The starting design was a 120-residue nanobody (VHH) modelled against a DUF4440 domain-containing protein from Rhabditida, possibly just one domain of it. All structures and binding outcomes here were computed, not measured. Numbering runs sequentially along each chain rather than by an antibody scheme.

Target sequence: MALSTEQIHEILKELEVSRAADLKSKDLDRLVTNNYHPDGIMIMHGPDGVKTFYGREAHKEAVRPFLFADNTDSQLTTTYVESSRDGEFIIRCGTYQFGSSTKEHKFEVIFRKLNGKYLIYHQDVHYCPDSP

Starting nanobody: QVQLQESGGGLVQAGGSLRLSCAASGSTSSVFLFGWYRQAPGKEREQVAGILADGSPLYADSVKGRFTISRDNDTVYLQMNSLKPEDTAVYYCAAYRFSSGGKNSIDDYWGQGTQVTVSS

Backbone model:
């Protein structure tokens, strides 16, 4: 069954708190096991193109350079949430500011349910200027 | 290949300032993140600051408000103010790029390090 908007916001709040704690632990295995779907995809936009990282081992590599970041100053603004009709997926769209930067980056994160828990299944991240 | 050369380390009194420089050469246009790391004797290396290709800075909690990372072309700077004895370490410049070809991995490059010593 589809989730209500209220249910989605409660789930997302809990996931944000849990993920922030895992990032602060600096434990990459803990981070990906608790937060990322085993079949998930991370798309990173860099200066010379886009790289796709598939699965938890590749996701650890993609996140490793950023484990130090001070997420307490980061701002994440949600502009849209929705669930699939069967509740398998949650879509979250919004903007993100890295650290103390005022530069806004659009994002889309798709969560997929696995054993009753929503895990990041698709994440589009822009660490560099948009490519032409 | 990316080559990195740090400079600007030295001895300074607590409360003082230093400015570290990292001269980058080679395939620098493909770097998505430059960073400063530090390692004190007997401790693990820790990241101090980073700067994304779009100029967005990132800081560790321990240096926020005291250190400023910036970039001018292929030179990355770390301005360190209000230095404390706890900041004593070898400071390393690092650069990250996506691996060449179809690989789904990241290449990292490191300088030789520059010593910063903060006396009480």
């Amino acid at each position: 069954m589809a989730l209500s908007t209220e249910q989605i916001h409660e789930i997302l709040k809990e996931l944000e708190v849990s993920r922030a704690a895992d990032l602060k632990s600096k434990d990459l295995d803990r981070l990906v096991t608790n937060n990322y779907h085993p079949d998930g995809i991370m798309i990173m936009h860099g200066p010379d193109g886009v790289k796709t990282f598939y699965g938890r081992e590749a996701h650890k590599e993609a996140v490793r350079p950023f484990l130090f970041a001070d997420n307490t100053d980061s701002q994440l603004t949600t502009t849209y949430v929705e669930s699939s009709r069967d509740g398998e997926f949650i879509i979250r769209c919004g903007t993100y500011q890295f650290g103390s930067s005022t530069k806004e980056h659009k994002f889309e994160v798709i969560f997929r349910k696995l054993n009753g828990k929503y895990l990041i299944y698709h994440q589009d991240v822009h660490y560099c200027p948009d490519s032409p | 290949q990316v080559q990195l050369q740090e400079s600007g380390g030295g001895l300074v009194q607590a409360g003082g300032s230093l400015r570290l420089s990292c001269a980058a050469s080679g395939s620098t246009s493909s770097v998505f993140l430059f960073g400063w790391y530090r390692q004190a004797p007997g401790k693990e290396r820790e990241q101090v600051a980073g700067i994304l290709a779009d100029g967005s800075p990132l800081y560790a909690d321990s240096v926020k408000g005291r250190f400023t990372i910036s970039r001018d072309n292929d030179t990355v700077y770390l301005q360190m103010n209000s230095l404390k004895p706890e900041d004593t370490a070898v400071y390393y410049c690092a650069a990250y790029r996506f691996s060449s070809g179809g690989k789904n991995s990241i290449d990292d490059y490191w300088g030789q390090g520059t010593q910063v010593t903060v006396s009480s």

The nanobody sat across a largely hydrophobic surface. From CDR1, F32 lay against the target's M44, P47 and F66, and L33 against its P65 and F66. From CDR2, L52 and L58 covered the target's F66, F68, F98 and Y127 between them. CDR3 ran along a target strand, making backbone hydrogen bonds with K51 and T52, then reached a target helix, where the binder's I106 lay against E61, A62 and P65 and its D108 formed a salt bridge with R64. At another edge, the binder's Y59 and framework K64 engaged the target loop carrying D70 and D73.

This design was the first reference, and each new design was made from and compared with the reference of the time.

## Design 1: S30K and S99W

Swapping in S30K and S99W sharply reduced predicted binding. In the reference, S30 of CDR1 rested against the target's D48, and S99 of CDR3 made a backbone hydrogen bond to the target's K51. The variant could not be placed reliably. Larger side chains may have crowded these sites, but neither swap could be blamed individually.

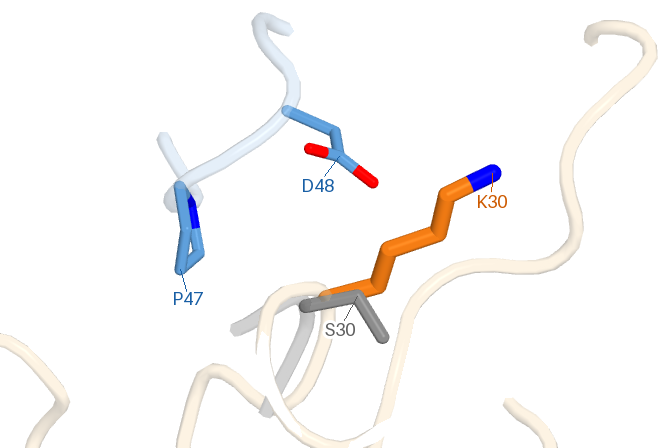
S30K near the target's P47 and D48, with the old side chain gray, the new one orange and target residues blue. Dashes in these pictures mark polar contacts in a single prediction; some don't hold up in repeat predictions, and the text doesn't count them.

## Design 2: N104S and D108E

With N104S and D108E in CDR3, predicted binding was essentially unchanged. N104 had hydrogen-bonded to the backbone of the target's T52 and leaned on its F53, whereas serine only grazed its E61. The longer acid at 108 kept the salt bridge to the target's R64. The binder's Y59 and K64 lost their bonds to the target's D70, and its K103 let go of the target's K51, at no evident cost. Neither swap was kept.

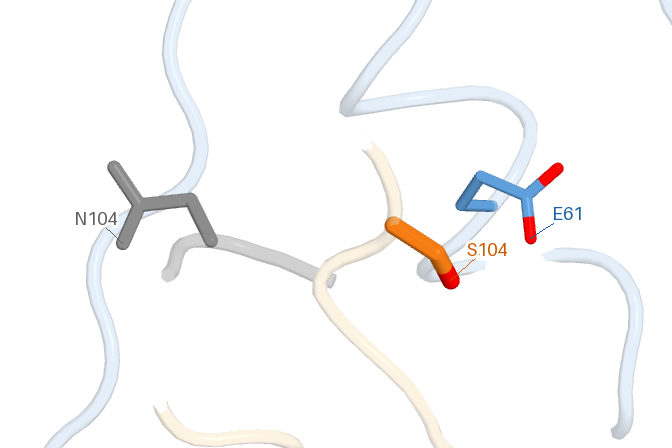
N104S beside the target's E61, with the old binder laid onto the new pose.

## Design 3: K103D and N104S

Pairing K103D with N104S improved predicted binding. The binder's D103 kept the backbone hydrogen bond to the target's K51, and this time S104 preserved asparagine's contacts with the target's T52 and F53. The binder's Y59 and K64 again lost their bonds to the target's D70, so the contacts did not explain the gain. Replacing a positive charge with a negative one near a target lysine plausibly helped, though K103D was not tested alone. This became the reference.

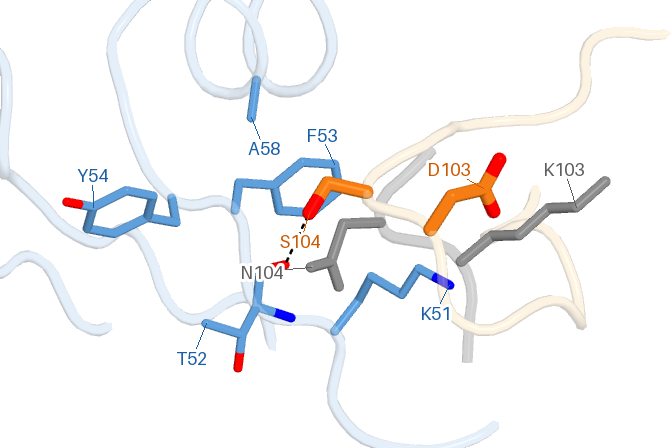
K103D and N104S with the target's K51, T52, F53, Y54 and A58.

## Design 4: L33I

Predicted binding was greatly reduced by L33I. Leucine in CDR1 had sat snugly against the target's P65 and F66, while isoleucine only brushed them. The two are equal in size, but isoleucine branches closer to the backbone, suggesting that this spot depended on shape as well as hydrophobicity. New contacts from the binder's F32 to the target's M44, and from its Q47 to the target's A69 backbone, did not compensate.

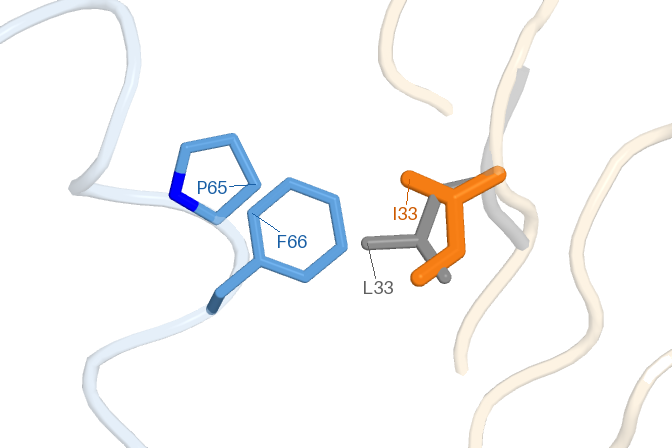
L33I facing the target's P65 and F66.

## Design 5: P57E and L58F

The CDR2 swaps P57E and L58F left predicted binding about level. Position 57 only skimmed the target's F98 and S101, whether proline or glutamate. At 58, phenylalanine kept leucine's contact with the target's F98 but exchanged the target's F68 for N71. The ring apparently shifted the packing without adding much, and the reference stood.

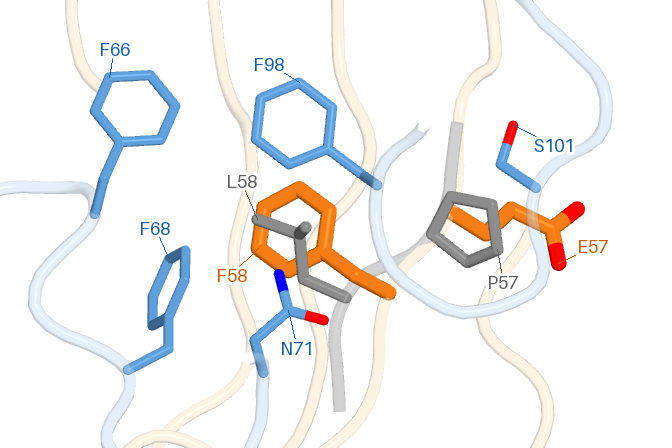
P57E and L58F among the target's F66, F68, N71, F98 and S101.

## Design 6: Y59I and I106Y

Y59I together with I106Y reduced predicted binding. The binder's Y59 had only a glancing contact with the target's N71, and isoleucine had nothing consistent. More changed in CDR3, where I106 had nestled among the target's F53, E61, A62 and P65, with backbone hydrogen bonds to E61 and R64. Tyrosine kept only the packing with E61 and P65, and the binder's D108 lost its salt bridge to R64. A ring too bulky for this spot was the likelier cause, though the swaps were not separated.

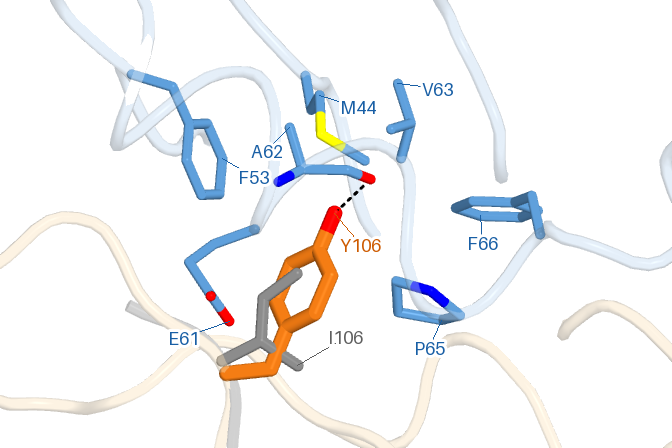
I106Y with the target's M44, F53, E61, A62, V63, P65 and F66.

## Design 7: G50P

G50P made no appreciable difference to predicted binding. Glycine in CDR2 had hardly reached the target's F68, while proline lay against both its F68 and F98. However, the binder's L52 came off the target's F66, and its D54 off the target's K103. The gains and losses seemed to cancel, and proline was not kept.

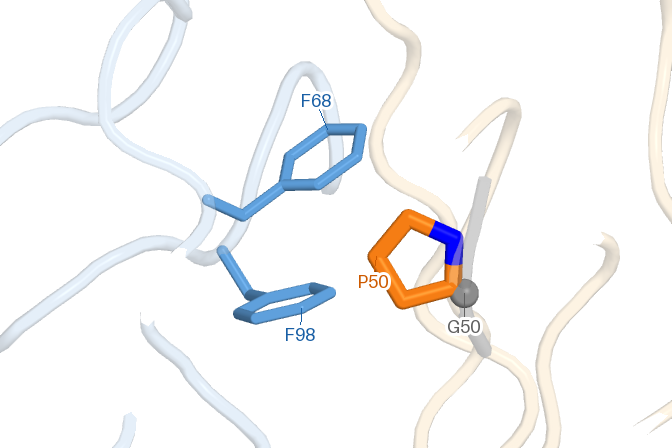
G50P next to the target's F68 and F98.

## Design 8: T28V and L52I

Predicted binding improved with T28V and L52I. Position 28 in CDR1 had no lasting contact with the target before or after, and I52 in CDR2 met the same target aromatics as leucine had: F66, F98 and Y127. Around it, the binder's F32 gained the target's M44 and Y127 and its L58 gained the target's F66, while its D54 left the target's P129. Isoleucine may have let the hydrophobic cluster settle more closely, but an indirect effect of valine could not be excluded. Both swaps entered the reference.

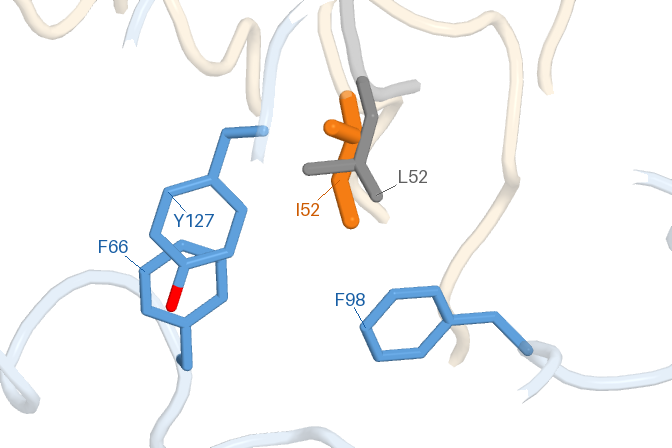
L52I against the target's F66, F98 and Y127.

## Design 9: Y96D

The single swap Y96D reduced predicted binding severely. Tyrosine in CDR3 had rested its ring on the target's P65, and with aspartate no dependable pose emerged. Aromatic rings stack well on proline, so a short, charged side chain probably removed that packing and was costly to bury.

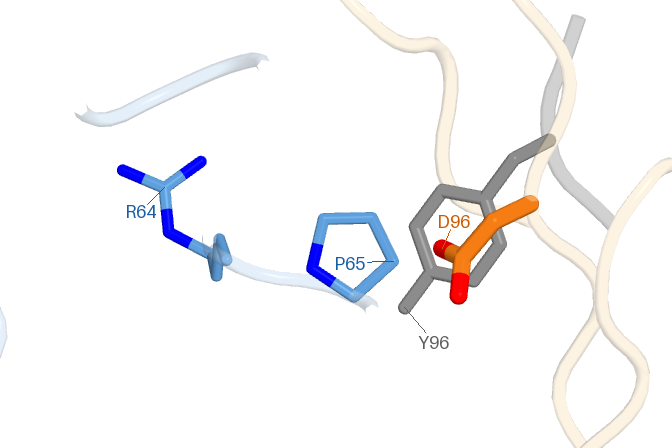
Y96D near the target's R64 and P65.

## Design 10: Y96H

With Y96H, predicted binding was improved. Histidine kept the contact with the target's P65, consistent with this position favoring a flat ring. Farther off, the binder's L58 gained the target's A69, its Y59 recovered the backbone hydrogen bond with the target's D70, and its K64 shifted its packing from the target's D73 to D70. The smaller ring may have let the nanobody seat a little differently. This became the reference.

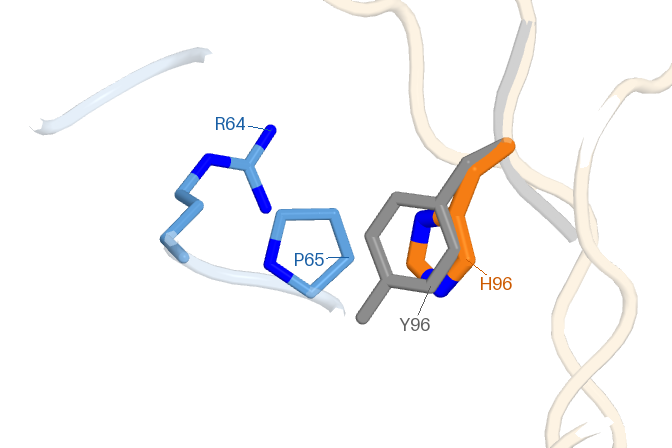
Y96H near the target's R64 and P65.

## Design 11: L33D and S104D

Combining L33D with S104D left predicted binding much reduced. The binder's L33 had covered the target's P65 and F66, and its S104 had engaged the target's T52 backbone and F53. No trustworthy pose remained. Putting a charge against the hydrophobic P65 and F66 was a likely cause, although the aspartate at 104 may also have contributed.

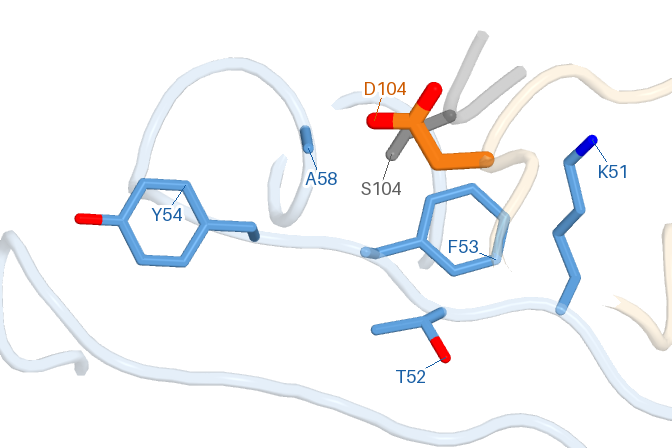
S104D with the target's K51, T52, F53, Y54 and A58, the variant laid onto the earlier design's pose.

## Design 12: G102L

Predicted binding held roughly steady with G102L. Both glycine and leucine at this CDR3 position made only marginal contact with the target's K51. The added side chain seemed to find little to bury itself against, and it was not carried forward.

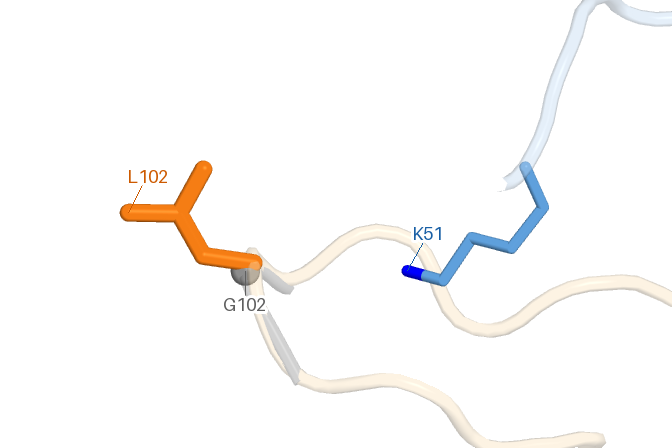
G102L beside the target's K51.

## Design 13: G50V and S99P

G50V with S99P brought a large reduction in predicted binding. Valine lost even glycine's faint contact with the target's F68. Proline kept a backbone hydrogen bond to the target's K51 and leaned against it, but gave up serine's additional hydrogen bond. Despite new contacts with the target's D48, P65 and A69, the binder's F32 left the target's M44, and its I52 and L58 both left the target's F66. That loosened hydrophobic cluster probably mattered, whichever swap caused it.

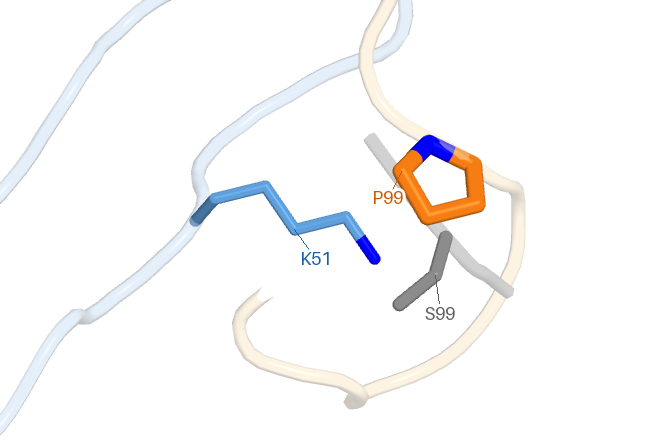
S99P beside the target's K51.

## Design 14: S30N and L33Y

The CDR1 pair S30N and L33Y reduced predicted binding steeply. The binder's S30 had touched the target's D48, and its L33 the target's P65 and F66, but the variant's position was too uncertain to read contacts from. Tyrosine may have overfilled a site that suited leucine, though asparagine's share was unknown.

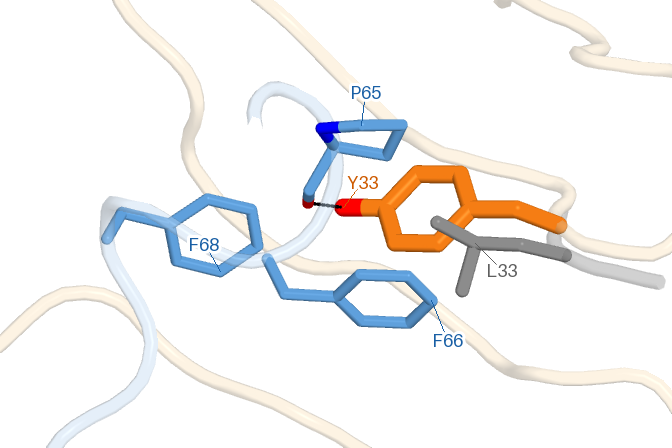
L33Y with the target's P65, F66 and F68.

## Design 15: L33F and D54Y

With L33F and D54Y, predicted binding was heavily reduced. Phenylalanine kept the target's P65 and F66 and also reached its F68. In CDR2, D54 had lain against the target's K103 and H105 and hydrogen-bonded to the histidine, whereas tyrosine merely brushed the target's P129. The binder's Y59 and K64 also lost their hold on the target's D70. Either the lost polar contacts or a ring at 33 displacing the binder could have been responsible.

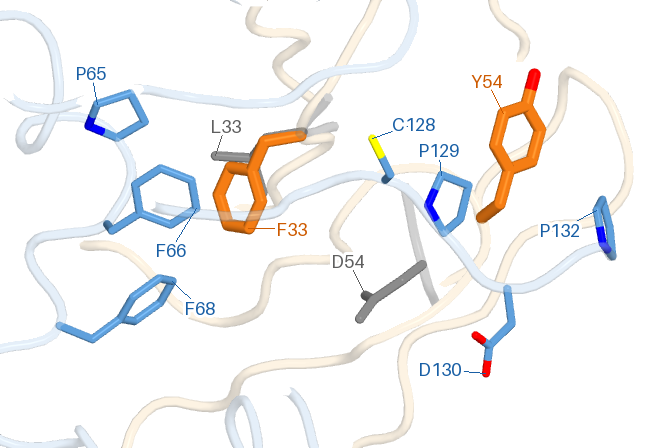
L33F and D54Y with the target's P65, F66, F68, C128, P129, D130 and P132.

## Design 16: A53T

A53T reduced predicted binding. Alanine in CDR2 had fitted against the target's P47, while threonine met the target's C128 instead. The larger, partly polar side chain perhaps could not use the space that suited a methyl group.

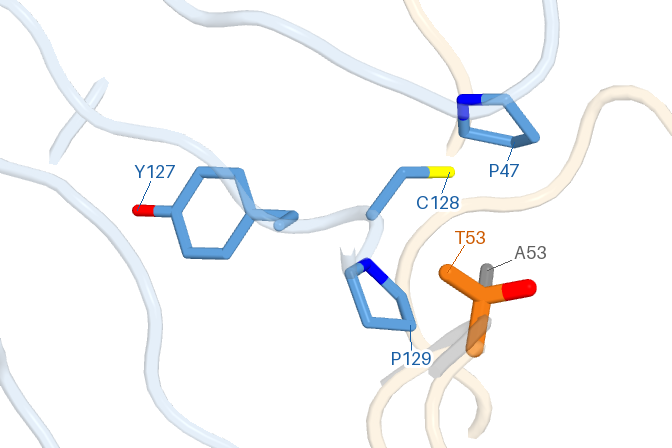
A53T among the target's P47, Y127, C128 and P129.

## Design 17: S105V

Predicted binding was drastically reduced by S105V. Serine in CDR3 had sat against the target's E61, and the valine variant yielded no credible pose. A branched, nonpolar side chain may have suited this acidic neighbor poorly or altered the loop's shape, but there were no contacts to settle the matter.

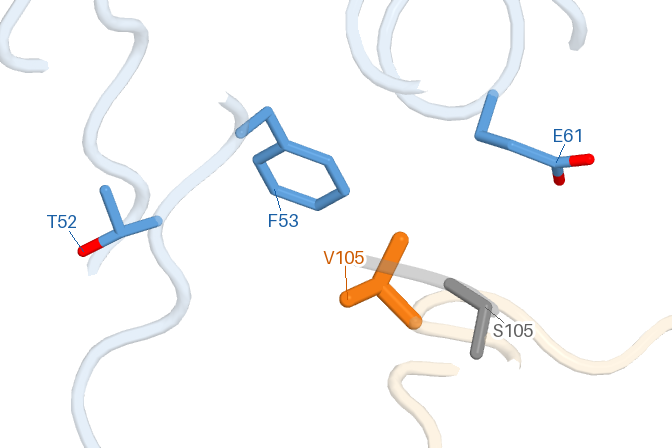
S105V near the target's T52, F53 and E61.

## What the target wanted

Design 10 was the best overall, carrying T28V, L52I, Y96H, K103D and N104S, and its predicted binding was greatly improved over the start, with a confidently modelled interface.

Final nanobody: QVQLQESGGGLVQAGGSLRLSCAASGSVSSVFLFGWYRQAPGKEREQVAGIIADGSPLYADSVKGRFTISRDNDTVYLQMNSLKPEDTAVYYCAAHRFSSGGDSSIDDYWGQGTQVTVSS

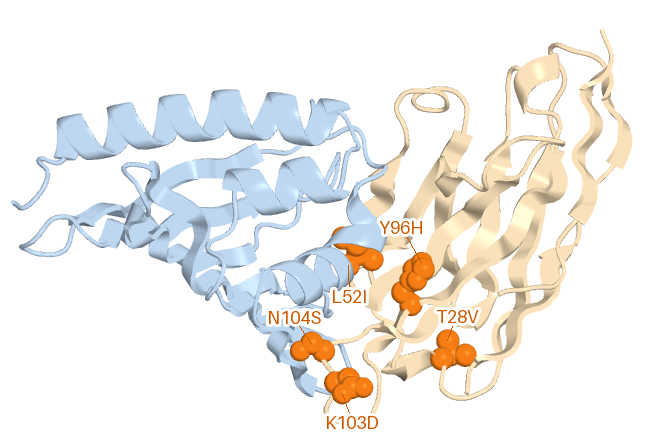
The whole final complex, with the target pale blue, the binder pale orange and side chains that differ from the start as orange spheres.

The predictions favored closely fitted hydrophobic cover for the target's P65, F66, F68, F98 and Y127, supplied by the binder's F32, L33, I52 and L58. Leucine was preferred at 33: every design that replaced it fared far worse, although only isoleucine was tested alone. Binder position 96 favored a ring against the target's P65, histidine over tyrosine, and position 53 favored alanine over threonine.

In CDR3, the favored designs kept backbone hydrogen bonds to the target's K51 and T52, with D103 and S104 adopted as a pair. They also kept a small polar residue at 105, isoleucine at 106 against the target's helix, and an acid at 108 for the target's R64. In CDR2, they retained D54 and its hydrogen bond to the target's H105.

The predictions argued against aspartate facing the target's P65, valine at binder position 105 and, less certainly because those swaps came in pairs, replacing the binder's S30, D54, S99 or I106. Extra bulk at binder positions 58 and 102 brought no evident gain, and the successful swaps mostly kept existing contacts with side chains of similar or smaller size.